A three-helix minibinder against an HD domain-containing protein from Thermomicrobia

The binder covers a largely helical surface of this Thermomicrobia protein, where a hydrophobic patch is bordered by charged side chains.

Target sequence: MTDDEFAVIQRHPVDGSEILRHLTPYRHIVEIVRHHHERWDGRGYPDGLAGEAIPFGARVIAVADTYDAMTTDRPYRRALSHEEALAELQRGAGTQFDPVVVAAFERALARAREAVREKTVPSMSAPVS

Starting binder: MSILVIIFILFLEELEEMYSGNDKETLIEILEIFYIMMKKNGDDEEAYDLVEELYEELKEEIQ

The predicted pose of the binder on its target:
């Protein structure tokens, strides 16, 4: 809850502060945001951290943020397909991204797509069993 | 609810299975960032309810 909620805090401090009162110290959120442009291979920024020196949350958000950016339609750009986006993440595993985190994301994506397929093809399985 | 919400919730579950115990505060912070990302994509109310539910569940596990 840091990007939009931090934006809310900047624009609507009262609403943002309500959410933040129920959360852990902001130190970890700042750490994640600061380092989510680090690369697994150490060629990122701001500190050039490599491997497990990168905070775990930053390694996770690097994958999620990149996927979101690739799959979100913009007024001036078309989103990649889920397959195309996953292929890009897999190409970066071991260099840009933590390969273990990419593998977890791949499993999550496969499960999510299966869940959506079941909803979009109800004749194959009655929506209720 | 958008597929992105489902993906992020399942991603958090995969991560939780990998990193039990001491990393619950980090998982909550990741969920917070996912929530922000989902709001940028024009979430529906059902997505917000799921995130709030998961947030409360993780918060209780820390306490």
């Amino acid at each position: 809850m840091t990007d939009d909620e931090f934006a809310v805090i900047q624009r609507h401090p009262v609403d943002g502060s309500e959410i933040l009162r129920h959360l852990t110290p902001y130190r970890h959120i700042v750490e994640i945001v600061r380092h989510h442009h680090e690369r697994w291979d150490g060629r990122g920024y701001p500190d050039g951290l490599a491997g497990e020196a990168i905070p775990f949350g930053a390694r996770v958000i690097a994958v999620a943020d990149t996927y979101d950016a690739m799959t979100t339609d913009r007024p001036y750009r078309r989103a990649l397909s889920h397959e195309e986006a996953l292929a890009e993440l897999q190409r970066g595993a071991g260099t840009q991204f933590d390969p273990v985190v990419v593998a977890a994301f791949e499993r999550a994506l496969a499960r999510a797509r299966e869940a959506v397929r079941e909803k979009t093809v109800p004749s194959m399985s009655a929506p209720v069993s | 609810m958008s597929i992105l919400v489902i993906i992020f919730i399942l991603f958090l579950e995969e991560l939780e299975e990998m990193y039990s115990g001491n990393d619950k505060e980090t998982l909550i912070e990741i969920l917070e960032i996912f929530y922000i990302m989902m709001k940028k994509n024009g979430d529906d109310e059902e997505a917000y309810d799921l995130v709030e539910e998961l947030y409360e569940e993780l918060k209780e596990e820390i306490q």

The binder's first two helices make most of the contacts, around target Phe56, Val60, Ala64 and Phe105. All structures and binding effects here are model predictions, and experiments might disagree.

Each mutant is built on the current lead, the best design so far, and compared with it. Replaced residues always belong to the binder, and the partners they touch belong to the target.

Q: The first mutant combines L15A, I30M, M37F and Y55F. Leu15 and Ile30 touch target Phe56 and Val60, Met37 meets Ala64, Asp65 and Asp68, and Tyr55 meets His22. Does predicted binding match, exceed or fall short of the starting design's?

A: It falls far short. No reliable binding arrangement emerges, perhaps because several hydrophobic contacts change shape at once.

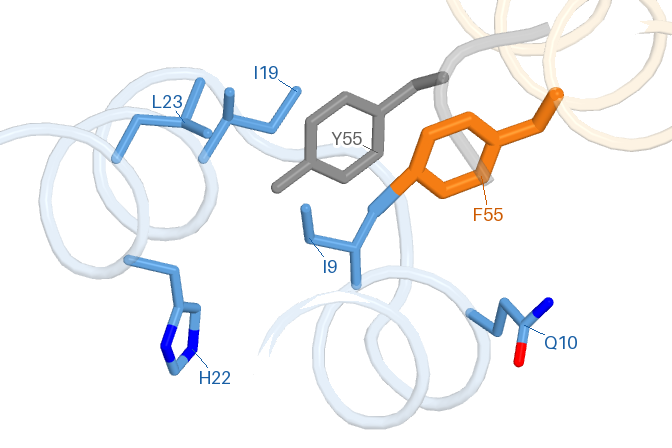
Y55F near target Ile19, His22 and Leu23, with the old side chain gray, the new one orange and target residues blue. Throughout, dashed lines are the polar contacts of just the one model drawn; some don't hold up in repeat predictions, and the text doesn't count them.

Q: Ile6 touches target Ala112, and Ile36 touches Met1 and Glu5. What affinity change is expected from I6Y and I36K?

A: A decrease. Tyr6 adds target Ala115, and Lys36 forms a salt bridge with Asp3 and hydrogen-bonds to Met1's backbone. However, binder Phe34 leaves target Ile61 and Ala64, which may outweigh those gains.

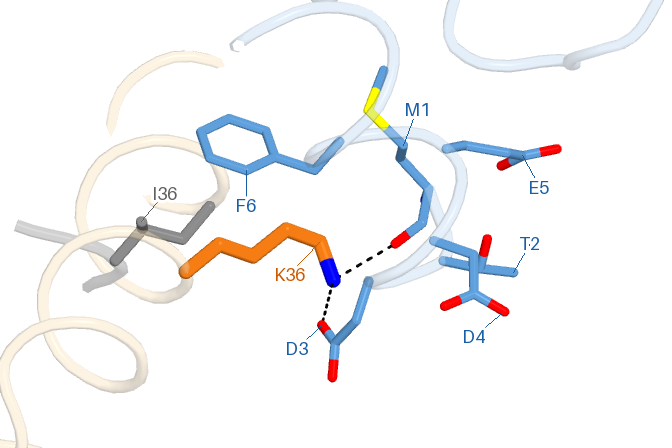
I36K beside target Met1, Asp3 and Phe6.

Q: Phe8 touches target Ala64, Tyr35 has no regular partner, Ile36 meets Met1 and Glu5, and Asn41 hydrogen-bonds to Asp68. Would F8K, Y35W, I36V and N41F be a predicted step backward?

A: Yes, a large one. The binder repositions, bringing Trp35 and Val36 against target Ile29. Lys8 only grazes Asp68, and Phe41 cannot hydrogen-bond to it. Both replacements probably suit their sites poorly.

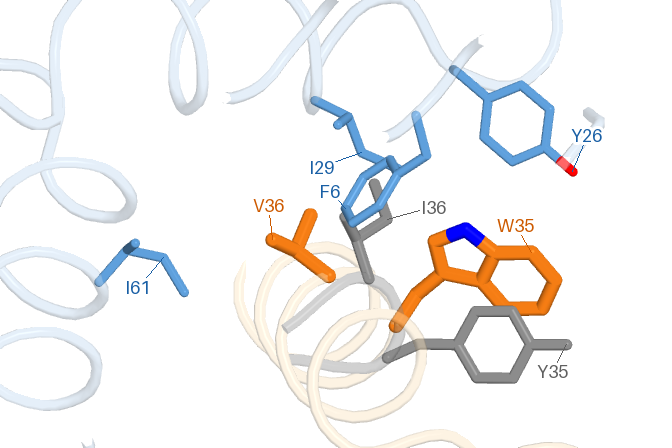
I36V and Y35W near target Ile29 and Ile61, with the old binder overlaid on the new pose.

Q: Leu15 touches target Phe56 and Val60, Glu29 meets His28 and Ile29, and Glu32 meets Leu23. With L15A, E29Q and E32P, does modelled binding hold, rise or fall?

A: It falls sharply. Ala15 loses target Val60, and Gln29 trades Ile29 for Thr24. Pro32 gains neighbors but may strain its helix, since proline lacks a backbone hydrogen-bond donor.

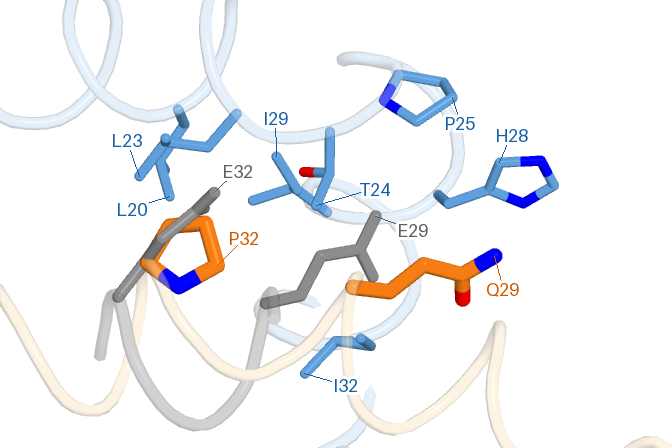
E29Q and E32P near target Leu23, Thr24, His28 and Ile29.

Q: Leu31 has no lasting partner, while Glu32 touches target Leu23. What is the expected affinity change for L31I and E32A?

A: A decrease. The binder settles differently, with Ala32 against target Ile29 and binder Ile30 leaving Gly57 and Val60. Ile31 stays off the interface, so any effect from it is probably indirect.

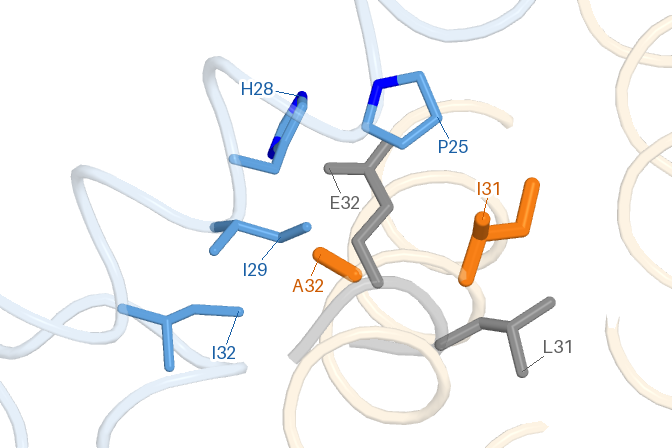
E32A and L31I near target His28 and Ile29, with the old binder overlaid on the new pose.

Q: Glu29 touches target His28 and Ile29, Phe34 meets Ile61 and Ala64, and Lys40 brushes Asp3. Would E29D, F34M and K40F set predicted binding back?

A: Yes, severely. Asp29 hydrogen-bonds to target His28 and Phe40 meets Asp3 and Phe6, but Met34 loses Ala64. Removing a ring from the hydrophobic patch may contribute.

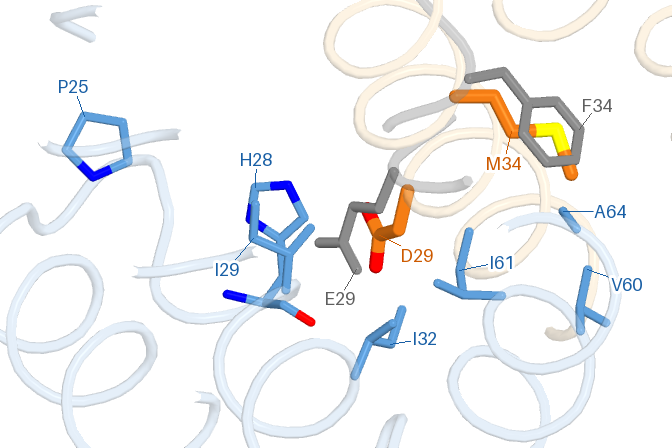
E29D and F34M near target His28, Ile29, Ile61 and Ala64.

Q: Glu13 forms a salt bridge with target Arg111, and Ile36 touches Met1 and Glu5. Does the E13N, I36K mutant retain, exceed or fall short of the current lead's predicted binding?

A: It falls far short. Asn13 scarcely reaches target Arg111, while Lys36 hydrogen-bonds to Met1's backbone. The binder moves, separating its Phe34 from target Ile61 and its Met37 from Asp68, which may explain the decline.

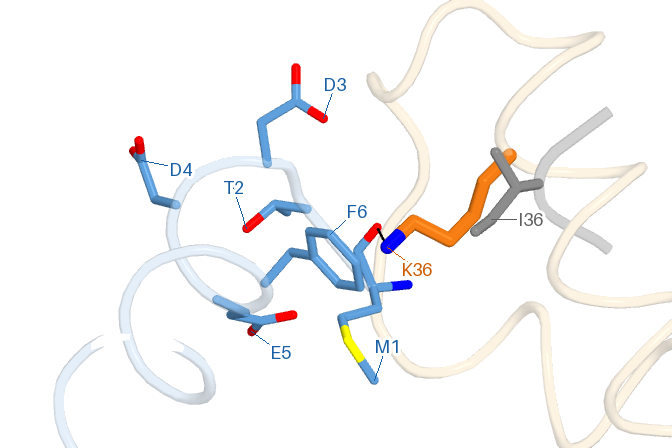
I36K near target Met1, Asp3 and Glu5.

Q: Phe8 touches target Ala64, Glu29 meets His28 and Ile29, Glu32 meets Leu23, and Tyr55 meets His22. How should computed affinity respond to F8D, E29I, E32A and Y55R?

A: With a large decrease. The binder cannot be placed with confidence. An aspartate facing nonpolar target Ala64 is one plausible cause.

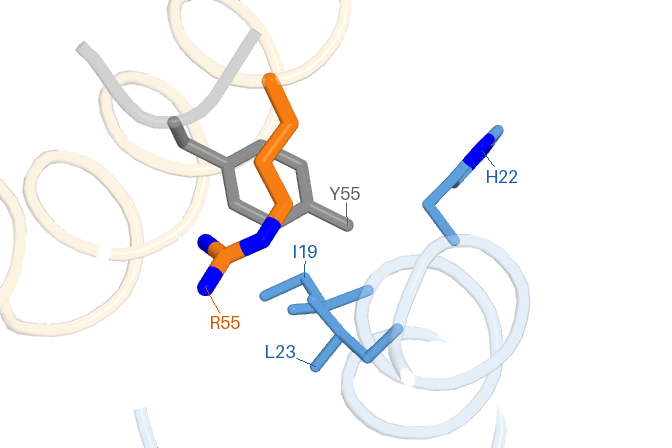
Y55R near target His22 and Leu23, with the mutant overlaid on the earlier pose.

Q: Leu10 touches target Ala108, Arg111 and Ala112, while Phe11 nestles among Val60, Val101, Ala104 and Phe105. Met37 spans Ala64, Asp65 and Asp68, and Lys59 grazes His22. Are L10P, F11H, M37F and K59M a predicted step backward?

A: Yes, a big one, leaving no dependable bound structure. Proline may disrupt the first helix, and histidine is probably too polar for Phe11's pocket.

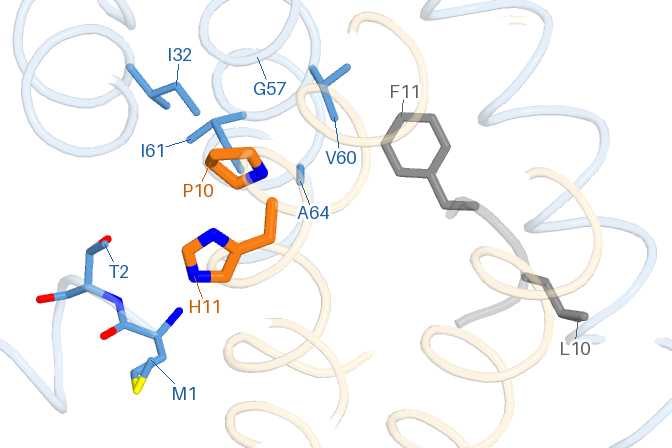
F11H and L10P with target Val60, Ile61 and Ala64, the mutant overlaid on the earlier pose.

Q: Ile3 touches target His82 and Val116, Leu10 meets Ala108, Arg111 and Ala112, Glu13 pairs with Arg111, and Leu15 meets Phe56 and Val60. With I3M, L10S, E13R and L15V, does predicted binding hold, rise or fall?

A: It rises, and all four carry forward in the current lead. Met3 reaches target His82, Ala112 and Arg113, Ser10 keeps only Ala108, Arg13 has no regular partner, and Val15 keeps both contacts. Binder Phe11 adds target Ala64, suggesting that the helix seats better.

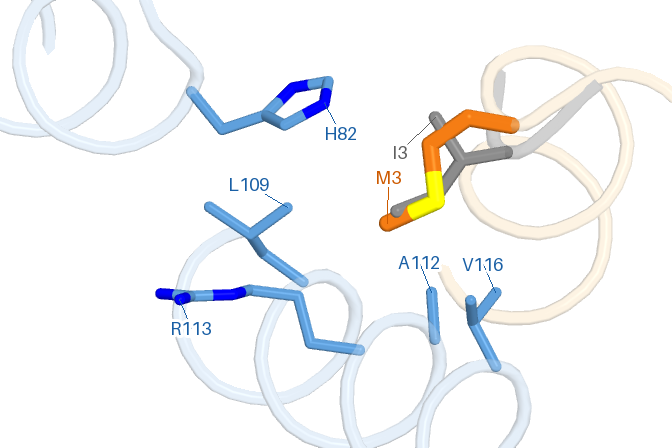
I3M near target His82, Ala112 and Arg113.

Q: Met18 touches target Val100, Glu29 meets His28, Ile29 and Ile32, and Ile36 now lacks a stable partner. What affinity change is expected from M18V, E29A and I36K?

A: An increase, so all three join the current lead. Val18 adds target Phe56, Ala29 keeps His28 and Ile29, and binder Phe34 gains Val60. Smaller side chains may allow a closer fit. Lys36, seen earlier in weaker mutants, only brushes target Asp15.

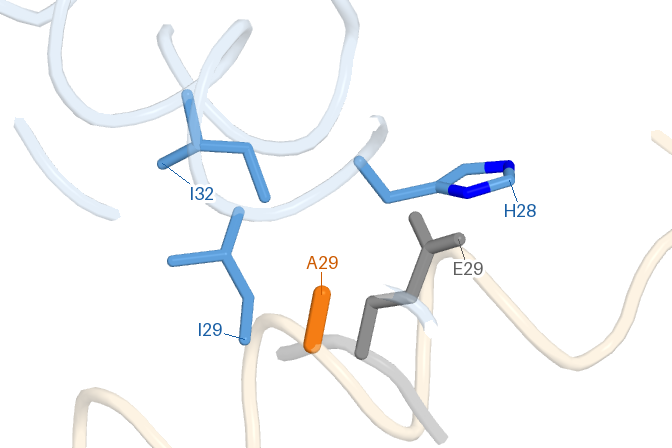
E29A near target His28, Ile29 and Ile32.

Q: Phe8 touches target Ala64, Ser10 meets Ala108, and Tyr19 meets Phe56. Would F8M, S10Y and Y19A be a step backward in modelled binding?

A: Yes. Met8 and Ala19 keep their partners, and Tyr10 adds target Arg111, Ala112 and Ala115. Yet binder Ile30 loses target Phe56 and binder Phe34 loses Val60, suggesting looser central packing.

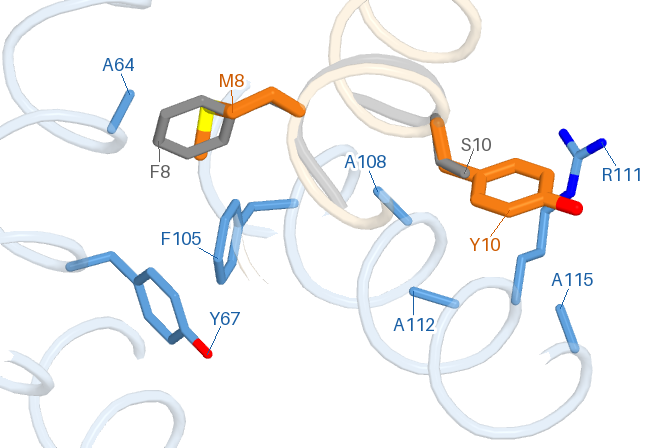
S10Y and F8M near target Ala64, Ala108, Arg111 and Ala112.

Q: Met3 touches target His82, Ala112, Arg113 and Val116, and Ile7 meets Tyr67, Phe105, Leu109 and Ala112. Glu14 forms salt bridges with Arg107 and Arg111. Do M3T, I7V and E14K preserve, improve or reduce predicted binding?

A: They reduce it greatly, and no convincing complex forms. Lys14 would likely repel both target arginines.

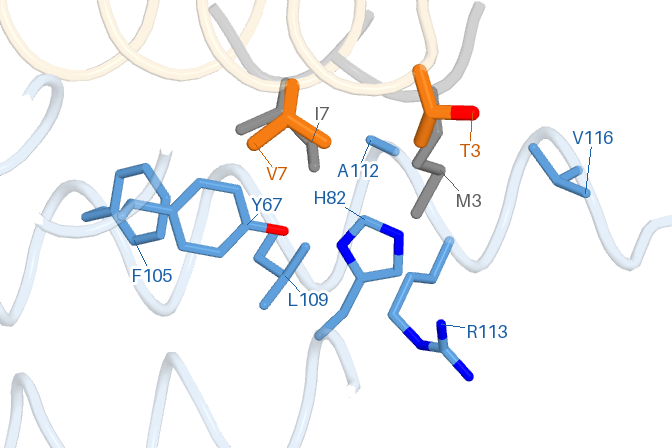
I7V and M3T near target Tyr67, His82, Phe105 and Ala112.

Q: Leu4 touches target Tyr67, while Ile7 meets Tyr67, Phe105, Leu109 and Ala112. What is the expected affinity change for L4M and I7V?

A: An increase, and both enter the current lead. Met4 just grazes target Asp68 and Val7 loses Leu109, so local contacts don't explain the gain. Elsewhere, binder Ile28 gains target Pro25 and binder Ile33 gains Ile29. Valine's acceptance here suggests that M3T or E14K drove the preceding loss.

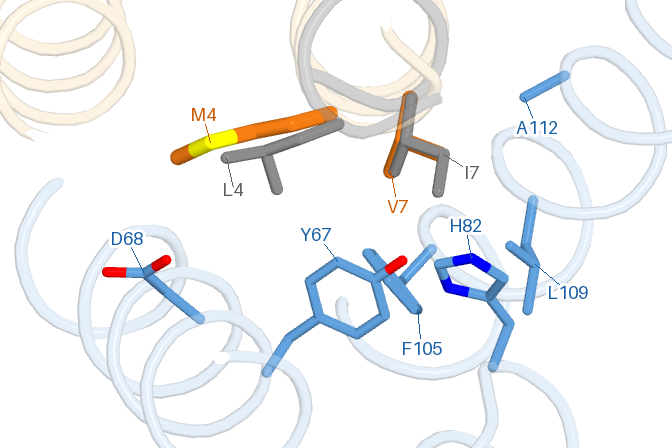
I7V and L4M near target Tyr67, Asp68, Phe105 and Leu109.

Q: Arg13 has no regular partner, and Glu32 now touches target Thr24 and Ile29. Would R13E and E32Y be a predicted setback?

A: Yes, although Glu13 restores the salt bridge with target Arg111. Tyr32 keeps only Ile29, and binder Val7 loses target Tyr67. The recovered charge pair apparently cannot offset the lost packing.

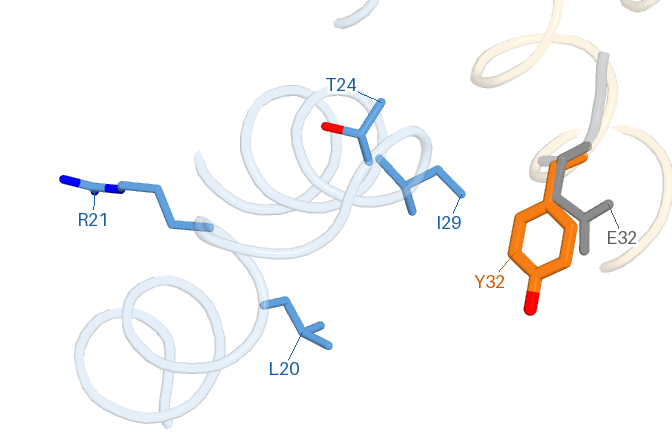
E32Y near target Thr24 and Ile29.

Q: Val15 touches target Phe56 and Val60, Ala29 meets His28 and Ile29, Glu32 meets Thr24 and Ile29, and Lys36 has no lasting partner. With V15L, A29G, E32F and K36I, does computed binding hold, rise or fall?

A: It falls. Leu15 keeps its partners and Ile36 finds none. Gly29 makes only faint contact, Phe32 loses target Thr24, and binder Phe11 loses Ala64. Glycine may also loosen the helix.

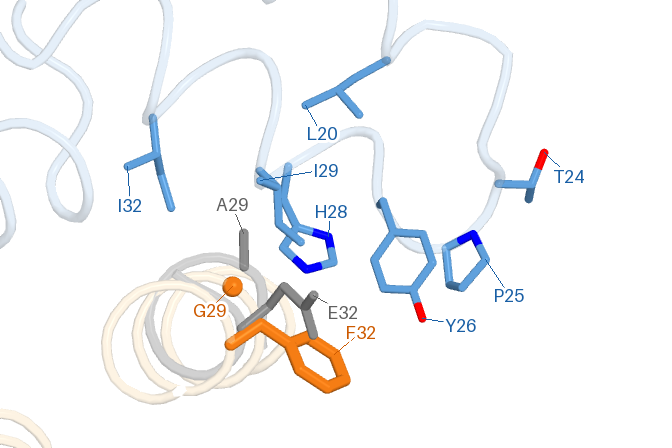
E32F and A29G near target Thr24, His28 and Ile29.

Q: Met4 brushes target Asp68, Glu32 touches Thr24 and Ile29, and Tyr55 grazes Leu23. What affinity change is expected from M4I, E32R and Y55L?

A: A decrease. Ile4 meets target Tyr67, but Arg32 hardly reaches Ile29 and Leu55 has no stable contact. Binder Glu25 and Ile28 both leave target Pro25, so this edge probably loosens.

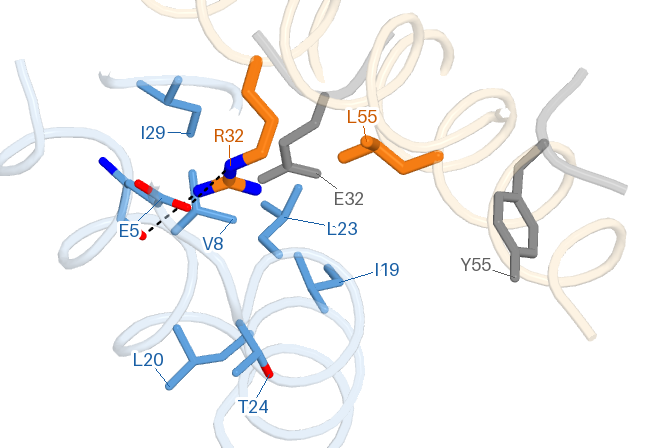
E32R and Y55L near target Leu23, Thr24 and Ile29.

The best design overall carries I3M, L4M, I7V, L10S, E13R, L15V, M18V, E29A and I36K. It is predicted to bind far better than the starting design, with a confidently modelled interface.

Final binder: MSMMVIVFISFLREVEEVYSGNDKETLIAILEIFYKMMKKNGDDEEAYDLVEELYEELKEEIQ

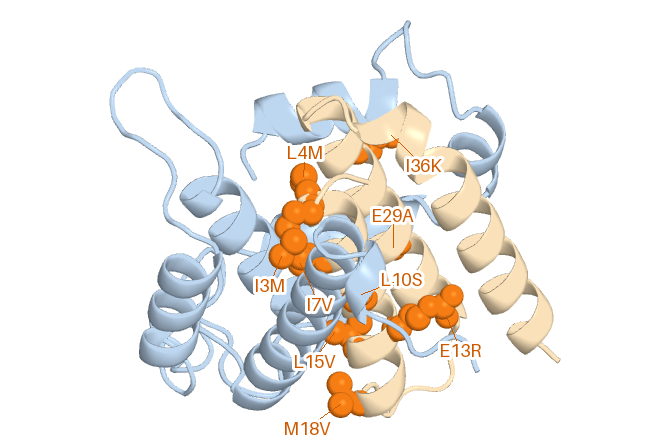
The final complex, with the target pale blue, the binder pale orange and side chains that differ from the start as orange spheres.

Replacements always come in groups, so single-position lessons remain inferences. The predictions favor a hydrophobic center: binder Phe8, Phe11 and Phe34 around target Ala64, Val15 and Ile30 against Phe56 and Val60, and Ile33 against Ile61. Moderate nonpolar side chains suit binder positions 3, 7 and 18, and small ones fit at 10 and 29. At the rim, the predictions favor binder Glu14 facing target Arg107 and Arg111, Met37 and Asn41 beside Asp68, and Glu32 beside Thr24 and Ile29. The salt bridge from binder position 13 appears dispensable.

They disfavor charge at binder position 8, alanine at 15, lysine at 14, and proline or glycine within the contacting helices. Extra contacts at the rim seem to be worth little when the hydrophobic center loosens.